Biochemist: Which surface of the target, an immunity protein from Pseudomonas, does this nanobody cover? Here are the sequences.

Target: MNIIEEIIKNEPIVDVVSFFALFWPAMRIDSMYGRYRQETILKGELVDAYNSLFREGVLASDENGKTIKGPNWKPPAFVTEKRYKQN

Starting nanobody: QVQLQESGGGLVQAGGSLRLSCAASGSGVFLYAMGWYRQAPGKEREFVAGIDFLENTEYADSVKGRFTISRDNDTVYLQMNSLKPEDTAVYYCAASKKDLSFREDAMNYWGQGTQVTVSS

Predicted complex (target, then binder):
């Protein structure tokens, strides 16, 4: 099981989006959830996560529409707790 | 294809500090494990420090407590404090595709290197 699959399957959607939306367009995140955790797409949970993260200032957009860190952004727990480490 | 550009090298006196930067460009590069290696004249290239996209870090024993690796998106930084003459080397940025490994033989991309010279 690859590391991206593990993160998608096991971490809260808001944590995954808050981290990966800085690097991936929404279409790629949607594709990863469609591959590994399709029920989140069908229930609208991915869209809800995006909306809540922008509303709460965790994510923001720059002048070009690129997703950037908002003023309330923090590294998610799977990063700070080092849940995915190769050794 | 990925390109790595080092900057921040130079001449500094022992006990001084330098901050190296490695700017990475290319599709999907943020998922790469990235690291710093150094090579002094007549010596084999050695691992210095590495960081992956999840911010797991590793350091060579010879630099622990003095050097700090960090990243901001696609740029990796090496803060080098308490520099010693034995830190004199060409410092190379390197990146490993699809892997969290910091082994030299896992590195797919290498920068051109930046010279760090520490005078006594």
């Amino acid at each position: 099981m690859n590391i991206i699959e593990e993160i998608i399957k096991n971490e809260p959607i808001v944590d995954v989006v808050s981290f990966f939306a800085l690097f991936w367009p929404a279409m790629r995140i949607d594709s990863m959830y469609g591959r590994y955790r399709q029920e989140t797409i069908l229930k609208g949970e991915l869209v809800d996560a995006y909306n809540s993260l922008f509303r709460e200032g965790v994510l923001a957009s720059d002048e070009n529409g690129k997703t950037i860190k908002g003023p309330n952004w923090k590294p998610p727990a799977f990063v700070t707790e080092k849940r995915y480490k190769q050794n | 294809q990925v390109q790595l550009q080092e900057s921040g090298g130079g001449l500094v006196q022992a006990g001084g500090s330098l901050r190296l930067s490695c700017a990475a460009s290319g599709s999907g590069v943020f998922l790469y494990a990235m690291g710093w290696y150094r090579q002094a004249p007549g010596k084999e290239r050695e691992f210095v420090a590495g960081i992956d996209f999840l911010e797991n870090t590793e350091y060579a024993d010879s630099v622990k407590g003095r050097f700090t690796i960090s990243r901001d998106n696609d740029t990796v930084y090496l803060q080098m404090n308490s520099l010693k003459p034995e830190d004199t080397a060409v410092y190379y940025c390197a990146a490993s595709k699809k892997d969290l490994s910091f082994r030299e033989d896992a590195m797919n991309y290498w920068g051109q290197g930046t010279q760090v010279t520490v005078s006594s």

Structural biologist: It covers a largely hydrophobic helical patch, including the target's Ile3, Ile4, Ile7, Phe19, Phe20, Phe23 and Phe78, and loops bearing Trp24, Tyr84, Lys85 and Gln86. Numbering is sequential along each chain, not by antibody convention. All structures and binding effects here are computed, not measured. Each round mutates the template, the best nanobody so far.

Biochemist: What comes of asparagine 56 to aspartate with arginine 103 to leucine?

Structural biologist: The pair is predicted to impair binding. Asn56, in CDR2, hydrogen-bonds to the target's Tyr84 backbone and rests against Lys85, while Arg103, in CDR3, has no lasting contact. The variant finds no reliable pose, and either mutation could be responsible.

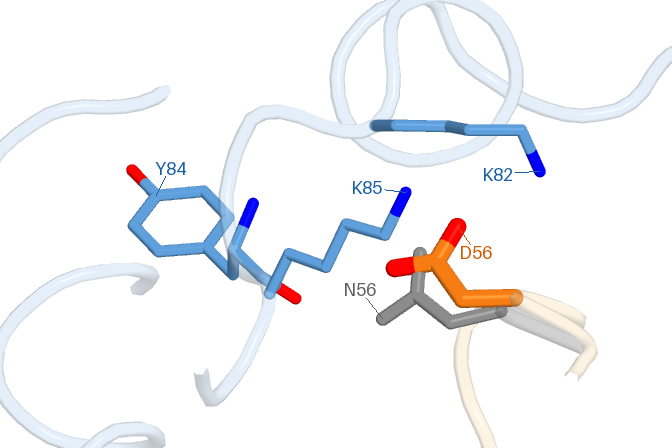
Asparagine 56 to aspartate, overlaid on the template's pose near target Tyr84 and Lys85, with the old side chain gray, the new orange and the target blue. Here and below, any dashes link polar atoms that lie close in one sampled model; the text follows the consensus of the predictions, so the two can differ.

Biochemist: And leucine 54 to serine with glutamate 55 to aspartate?

Structural biologist: They are expected to reduce affinity. In CDR2, Leu54 nestles among the target's Ile7, Phe19, Phe78 and Tyr84, whereas Glu55 only grazes Lys82. No clear pose emerges, perhaps because serine is too small to replace that packing.

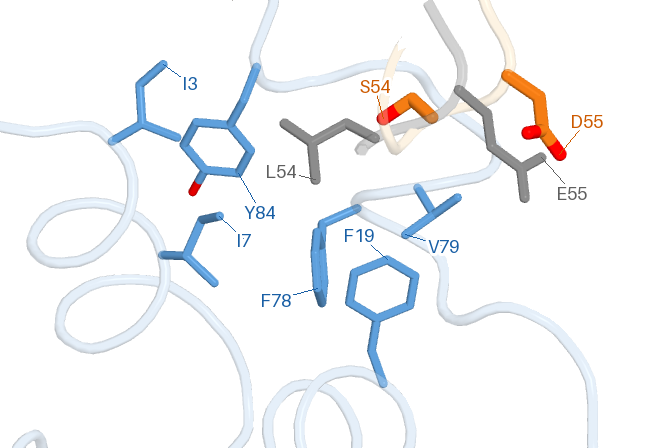
Leucine 54 to serine and glutamate 55 to aspartate, with target Ile7, Phe19, Phe78 and Tyr84.

Biochemist: What about phenylalanine 53 to serine and leucine 100 to aspartate?

Structural biologist: Impaired binding is predicted. Phe53, in CDR2, covers the target's Ile3, Ile4, Phe19 and Phe20; Leu100, in CDR3, touches Gln86 and hydrogen-bonds to it through its own backbone. Both mutations remove hydrophobic bulk, which may explain the uncertain placement.

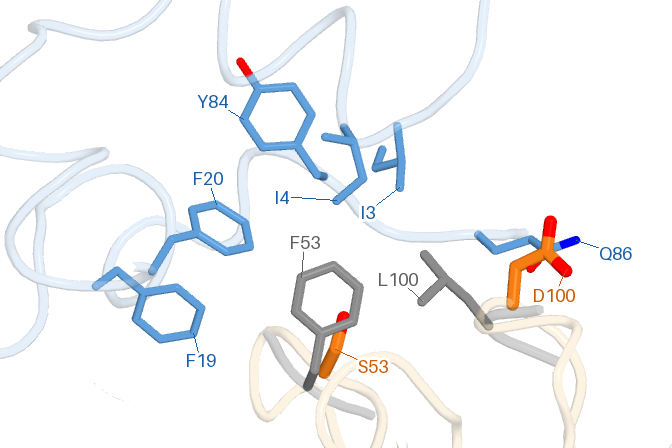
Phenylalanine 53 to serine and leucine 100 to aspartate, overlaid on the template's pose near target Phe19, Phe20 and Gln86.

Biochemist: Glutamate 55 to aspartate, now with serine 101 to asparagine?

Structural biologist: Predicted affinity is essentially unchanged. Asp55 makes a backbone hydrogen bond to the target's Lys82, and position 101 goes from brushing Gln86 to lying against Asn87. Tolerance of Asp55 here points toward Ser54 as the earlier problem.

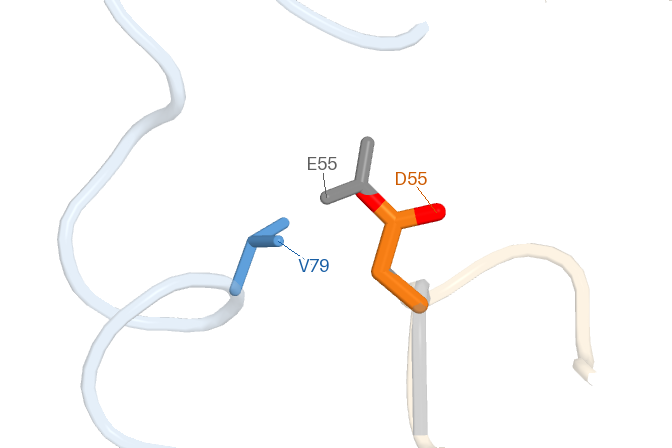
Glutamate 55 to aspartate, with target Val79.

Biochemist: How about leucine 31 to phenylalanine with asparagine 56 to aspartate?

Structural biologist: This combination is expected to reduce affinity. Leu31, in CDR1, leans on the target's Trp24. A bulkier ring might fit poorly, but with Asn56 also replaced and no dependable pose, the cause is unclear.

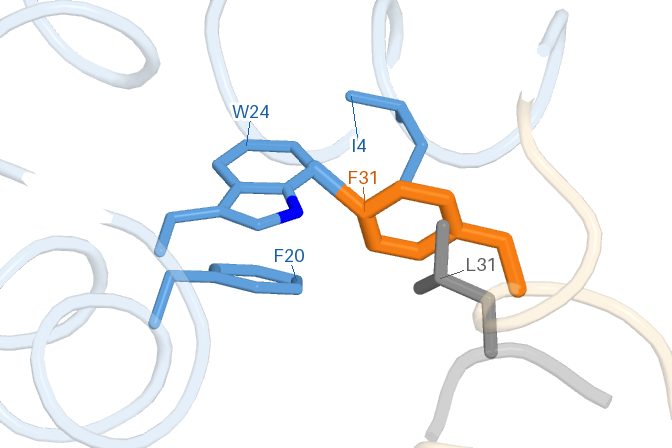
Leucine 31 to phenylalanine, with target Ile4, Phe20 and Trp24.

Biochemist: Tyrosine 32 to leucine and leucine 54 to glutamate?

Structural biologist: Binding is predicted to stay about the same, though the nanobody shifts. In CDR1, Leu32 reaches the target's Ile3, where tyrosine had no stable contact. Glu54 leaves the hydrophobic cluster and hydrogen-bonds along the target's backbone from Lys82 to Lys85. The nanobody's Gly28 and Phe30 gain contacts, while Phe53 and Asn56 lose some. The exchanges apparently balance, and the template stays.

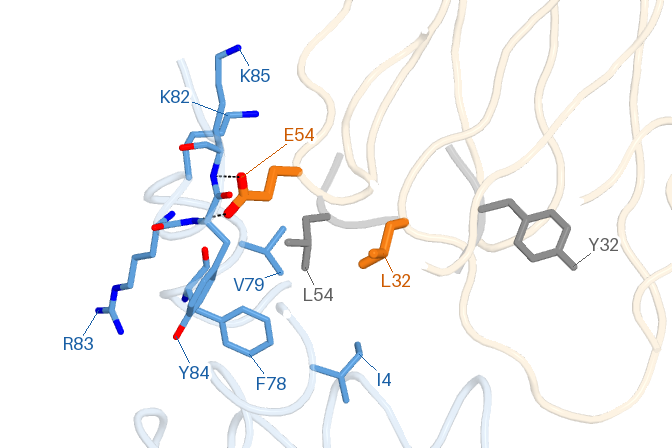
Leucine 54 to glutamate and tyrosine 32 to leucine, with target Ile4, Lys82, Arg83, Tyr84 and Lys85.

Biochemist: Asparagine 56 to aspartate with leucine 100 to asparagine?

Structural biologist: The prediction is impaired binding, without a settled pose. Both original residues hold the target's loop from Tyr84 to Gln86, so altering them together may loosen that grip.

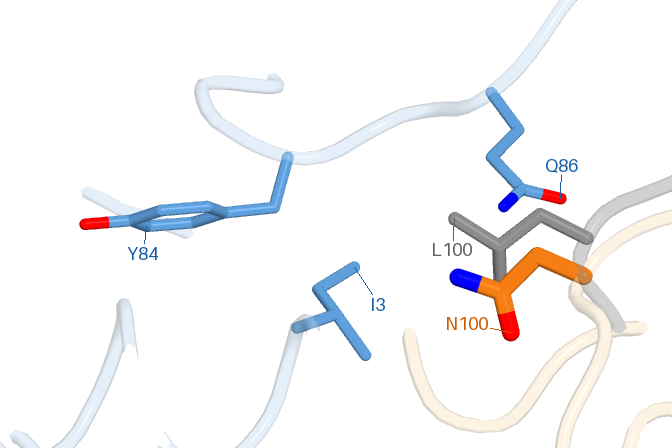
Leucine 100 to asparagine, with target Ile3, Tyr84 and Gln86.

Biochemist: What do phenylalanine 30 to leucine and leucine 54 to lysine do?

Structural biologist: They are expected to reduce affinity sharply. Phe30, in CDR1, lies against the target's Phe23 and Trp24. Leucine offers less surface there, while lysine brings charge to Leu54's hydrophobic site. Either could explain why no convincing pose appears.

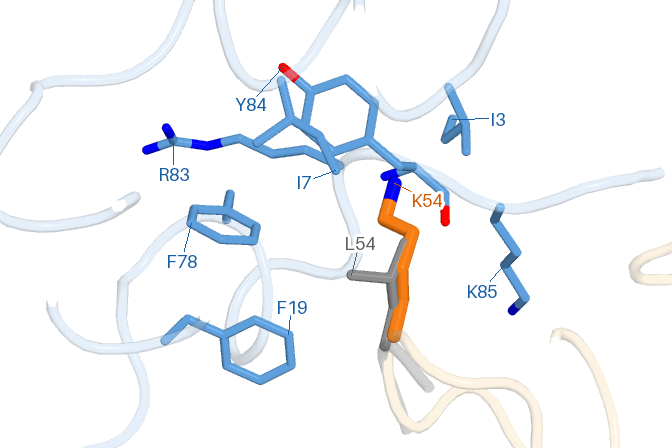
Leucine 54 to lysine, overlaid on the template's pose near target Ile7, Phe19, Phe78 and Tyr84.

Biochemist: Valine 29 to threonine with leucine 100 to histidine?

Structural biologist: These are predicted to improve binding greatly, and the variant becomes the template. Position 29, in CDR1, has no persistent contact before or after. His100 keeps touching and hydrogen-bonding to the target's Gln86 and also reaches Ile3, while the nanobody's Tyr32 settles onto Ile3 and Ile4. A ring that both packs and hydrogen-bonds plausibly suits this boundary between helix and loop, though Thr29 may contribute indirectly.

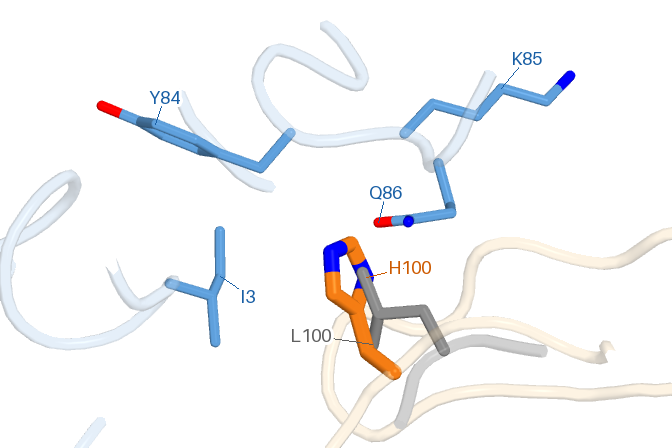
Leucine 100 to histidine, with target Ile3, Tyr84 and Gln86.

Biochemist: Phenylalanine 53 to threonine and glutamate 55 to isoleucine?

Structural biologist: Expect a large reduction in affinity. The template's Phe53 now touches the target's Ile7 too, and threonine probably cannot span so broad a patch. Position 55 had little contact to lose, but the pose is too uncertain to separate their effects.

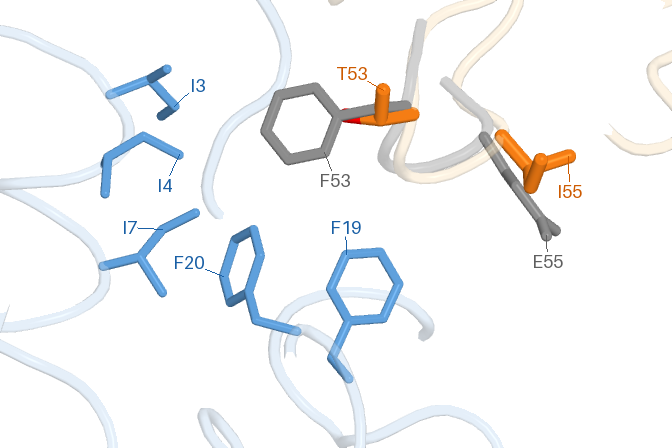
Phenylalanine 53 to threonine and glutamate 55 to isoleucine, overlaid on the template's pose near target Ile7, Phe19 and Phe20.

Biochemist: And phenylalanine 30 to tryptophan with asparagine 56 to glutamate?

Structural biologist: Binding is predicted to be severely impaired, with no trustworthy pose. Both side chains grow, possibly crowding the target's Phe23 and Trp24 at position 30, or Lys85 at position 56.

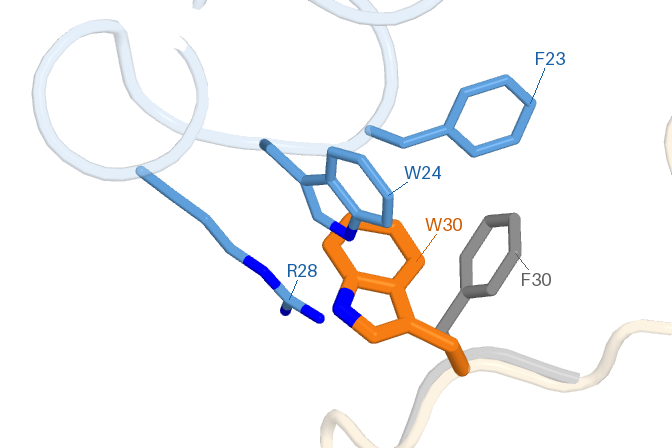
Phenylalanine 30 to tryptophan, overlaid on the template's pose near target Phe23, Trp24 and Arg28.

Biochemist: Aspartate 52 to asparagine with asparagine 56 to aspartate?

Structural biologist: This swap is expected to enhance affinity, and both mutations enter the template. Position 52, in CDR2, makes no steady contact either way, and Asp56 rests on the target's Lys85 as asparagine did, so contacts don't explain the gain. Aspartate may complement the lysine's charge, but it also featured in earlier setbacks. Perhaps it needs the neighboring charge at 52 removed, or the newer template.

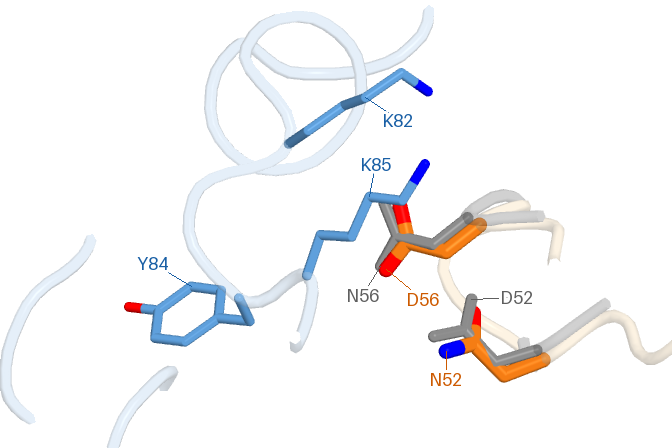
Asparagine 56 to aspartate and aspartate 52 to asparagine, with target Lys82, Tyr84 and Lys85.

Biochemist: Tyrosine 32 to asparagine and phenylalanine 53 to isoleucine?

Structural biologist: Together they are predicted to impair binding heavily. Both original rings cover the target's Ile3 and Ile4. The smaller replacements yield no clear pose, suggesting that this patch needs broad coverage.

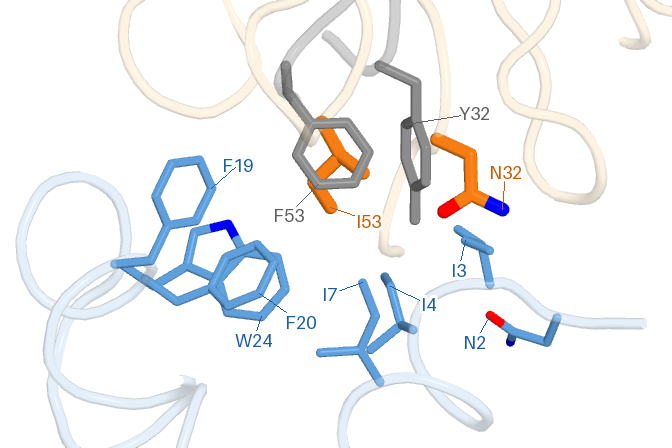
Phenylalanine 53 to isoleucine and tyrosine 32 to asparagine, with target Ile3, Ile4, Phe19 and Phe20.

Biochemist: Leucine 54 to tyrosine with serine 101 to phenylalanine?

Structural biologist: A steep reduction in affinity is expected. Leu54 fits against the target's Phe19, Phe78 and Tyr84, and Ser101 skims Gln86. The variant cannot be placed reliably; either ring may be too bulky.

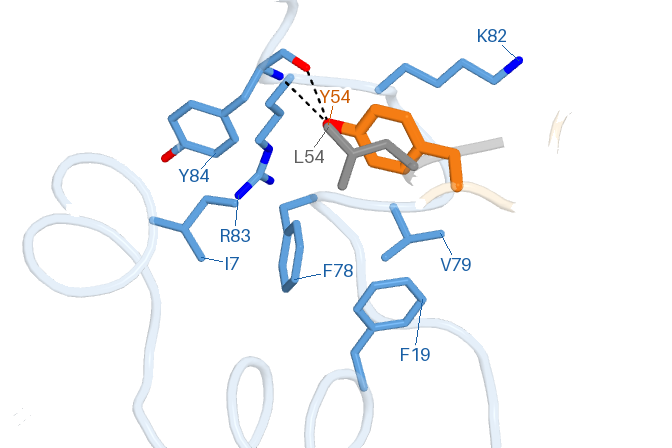
Leucine 54 to tyrosine, with target Phe19, Phe78 and Tyr84.

Biochemist: What if leucine 54 to tyrosine accompanies aspartate 56 to phenylalanine?

Structural biologist: That is also predicted to impair binding greatly, leaving the pose unresolved. Tyr54 is the shared suspect, but Phe56 also removes the negative charge beside the target's Lys85.

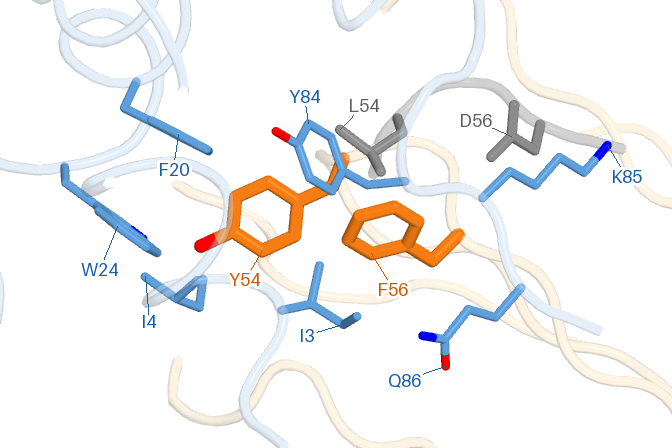
Leucine 54 to tyrosine and aspartate 56 to phenylalanine, with target Phe20, Tyr84 and Lys85.

Biochemist: Leucine 31 to phenylalanine and histidine 100 to asparagine?

Structural biologist: They are expected to reduce affinity substantially. In this template, His100 touches the target's Ile3 and Gln86 and hydrogen-bonds to the Tyr84 backbone; Asn100 scarcely reaches them. The nanobody's Leu54 loses the target's Phe19, although Phe30 gains Phe20. Position 31 has no lasting contact with either side chain, so losing histidine is the likelier cause.

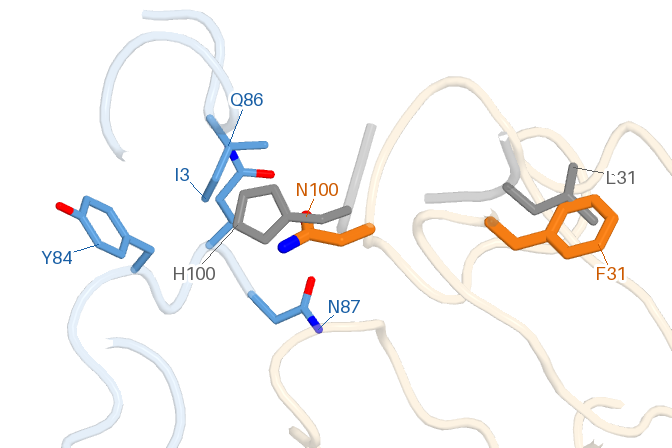
Histidine 100 to asparagine and leucine 31 to phenylalanine, with target Ile3, Tyr84 and Gln86.

Biochemist: Aspartate 56 to isoleucine with aspartate 99 to leucine?

Structural biologist: Strongly impaired binding is predicted, with no firm pose. Asp56 adjoins the target's Lys85, and Asp99, in CDR3, grazes Gln86. Hydrophobic replacements may suit this polar loop poorly.

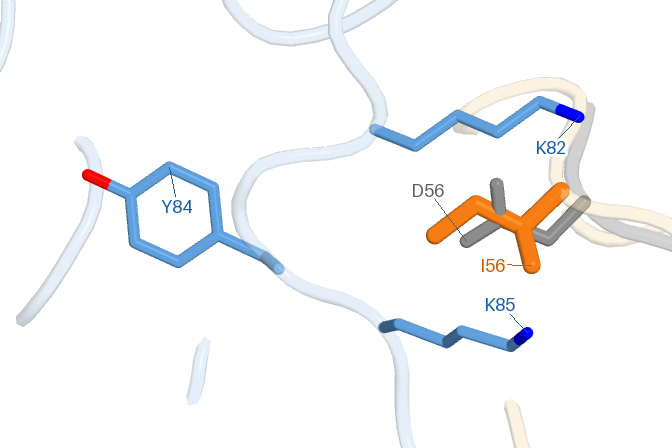
Aspartate 56 to isoleucine, with target Lys82, Tyr84 and Lys85.

Biochemist: Phenylalanine 53 to tyrosine with aspartate 56 to glutamate?

Structural biologist: Though conservative, these mutations are expected to reduce affinity markedly. Tyrosine adds a hydroxyl at Phe53's hydrophobic site, and glutamate lengthens the side chain beside the target's Lys85. Without a credible pose, neither can be singled out.

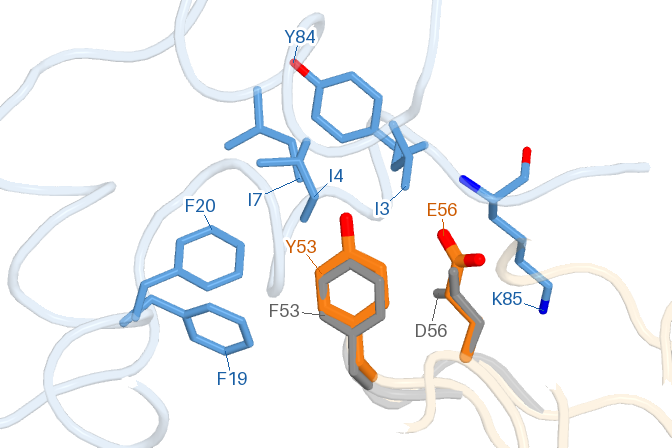
Phenylalanine 53 to tyrosine and aspartate 56 to glutamate, overlaid on the template's pose near target Phe19, Phe20 and Lys85.

Biochemist: Which design is best overall?

Structural biologist: The template carrying Thr29, Asn52, Asp56 and His100. It is expected to bind far better than the starting nanobody, with moderate confidence in the modelled interface.

Final nanobody: QVQLQESGGGLVQAGGSLRLSCAASGSGTFLYAMGWYRQAPGKEREFVAGINFLEDTEYADSVKGRFTISRDNDTVYLQMNSLKPEDTAVYYCAASKKDHSFREDAMNYWGQGTQVTVSS

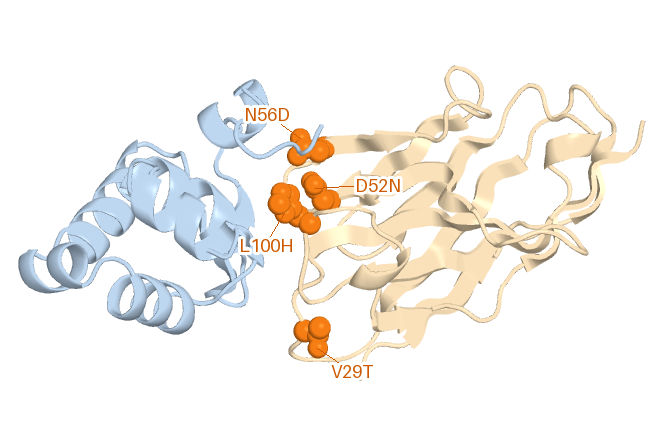
The whole final complex, with the target pale blue, the nanobody pale orange and side chains that differ from the start as orange spheres.

Biochemist: So what does this target want from a binder?

Structural biologist: The predictions favor hydrophobic coverage of its helices: the nanobody's Phe53 across the target's Ile3, Ile4, Ile7, Phe19 and Phe20, Phe30 against Phe23 and Trp24, and Tyr32 over Ile3 and Ile4. Leu54 fits against the target's Phe19, Phe78 and Tyr84, although glutamate is tolerated alongside Leu32 in a shifted pose. Along the target's polar loop, they favor His100 for packing and hydrogen bonding, and a short Asp56 beside Lys85, paired with Asn52.

They argue against replacing either phenylalanine, putting serine, lysine or tyrosine at 54, longer or hydrophobic residues at 56, and small polar ones at 100. Because every mutation came with a partner, these preferences remain inferences.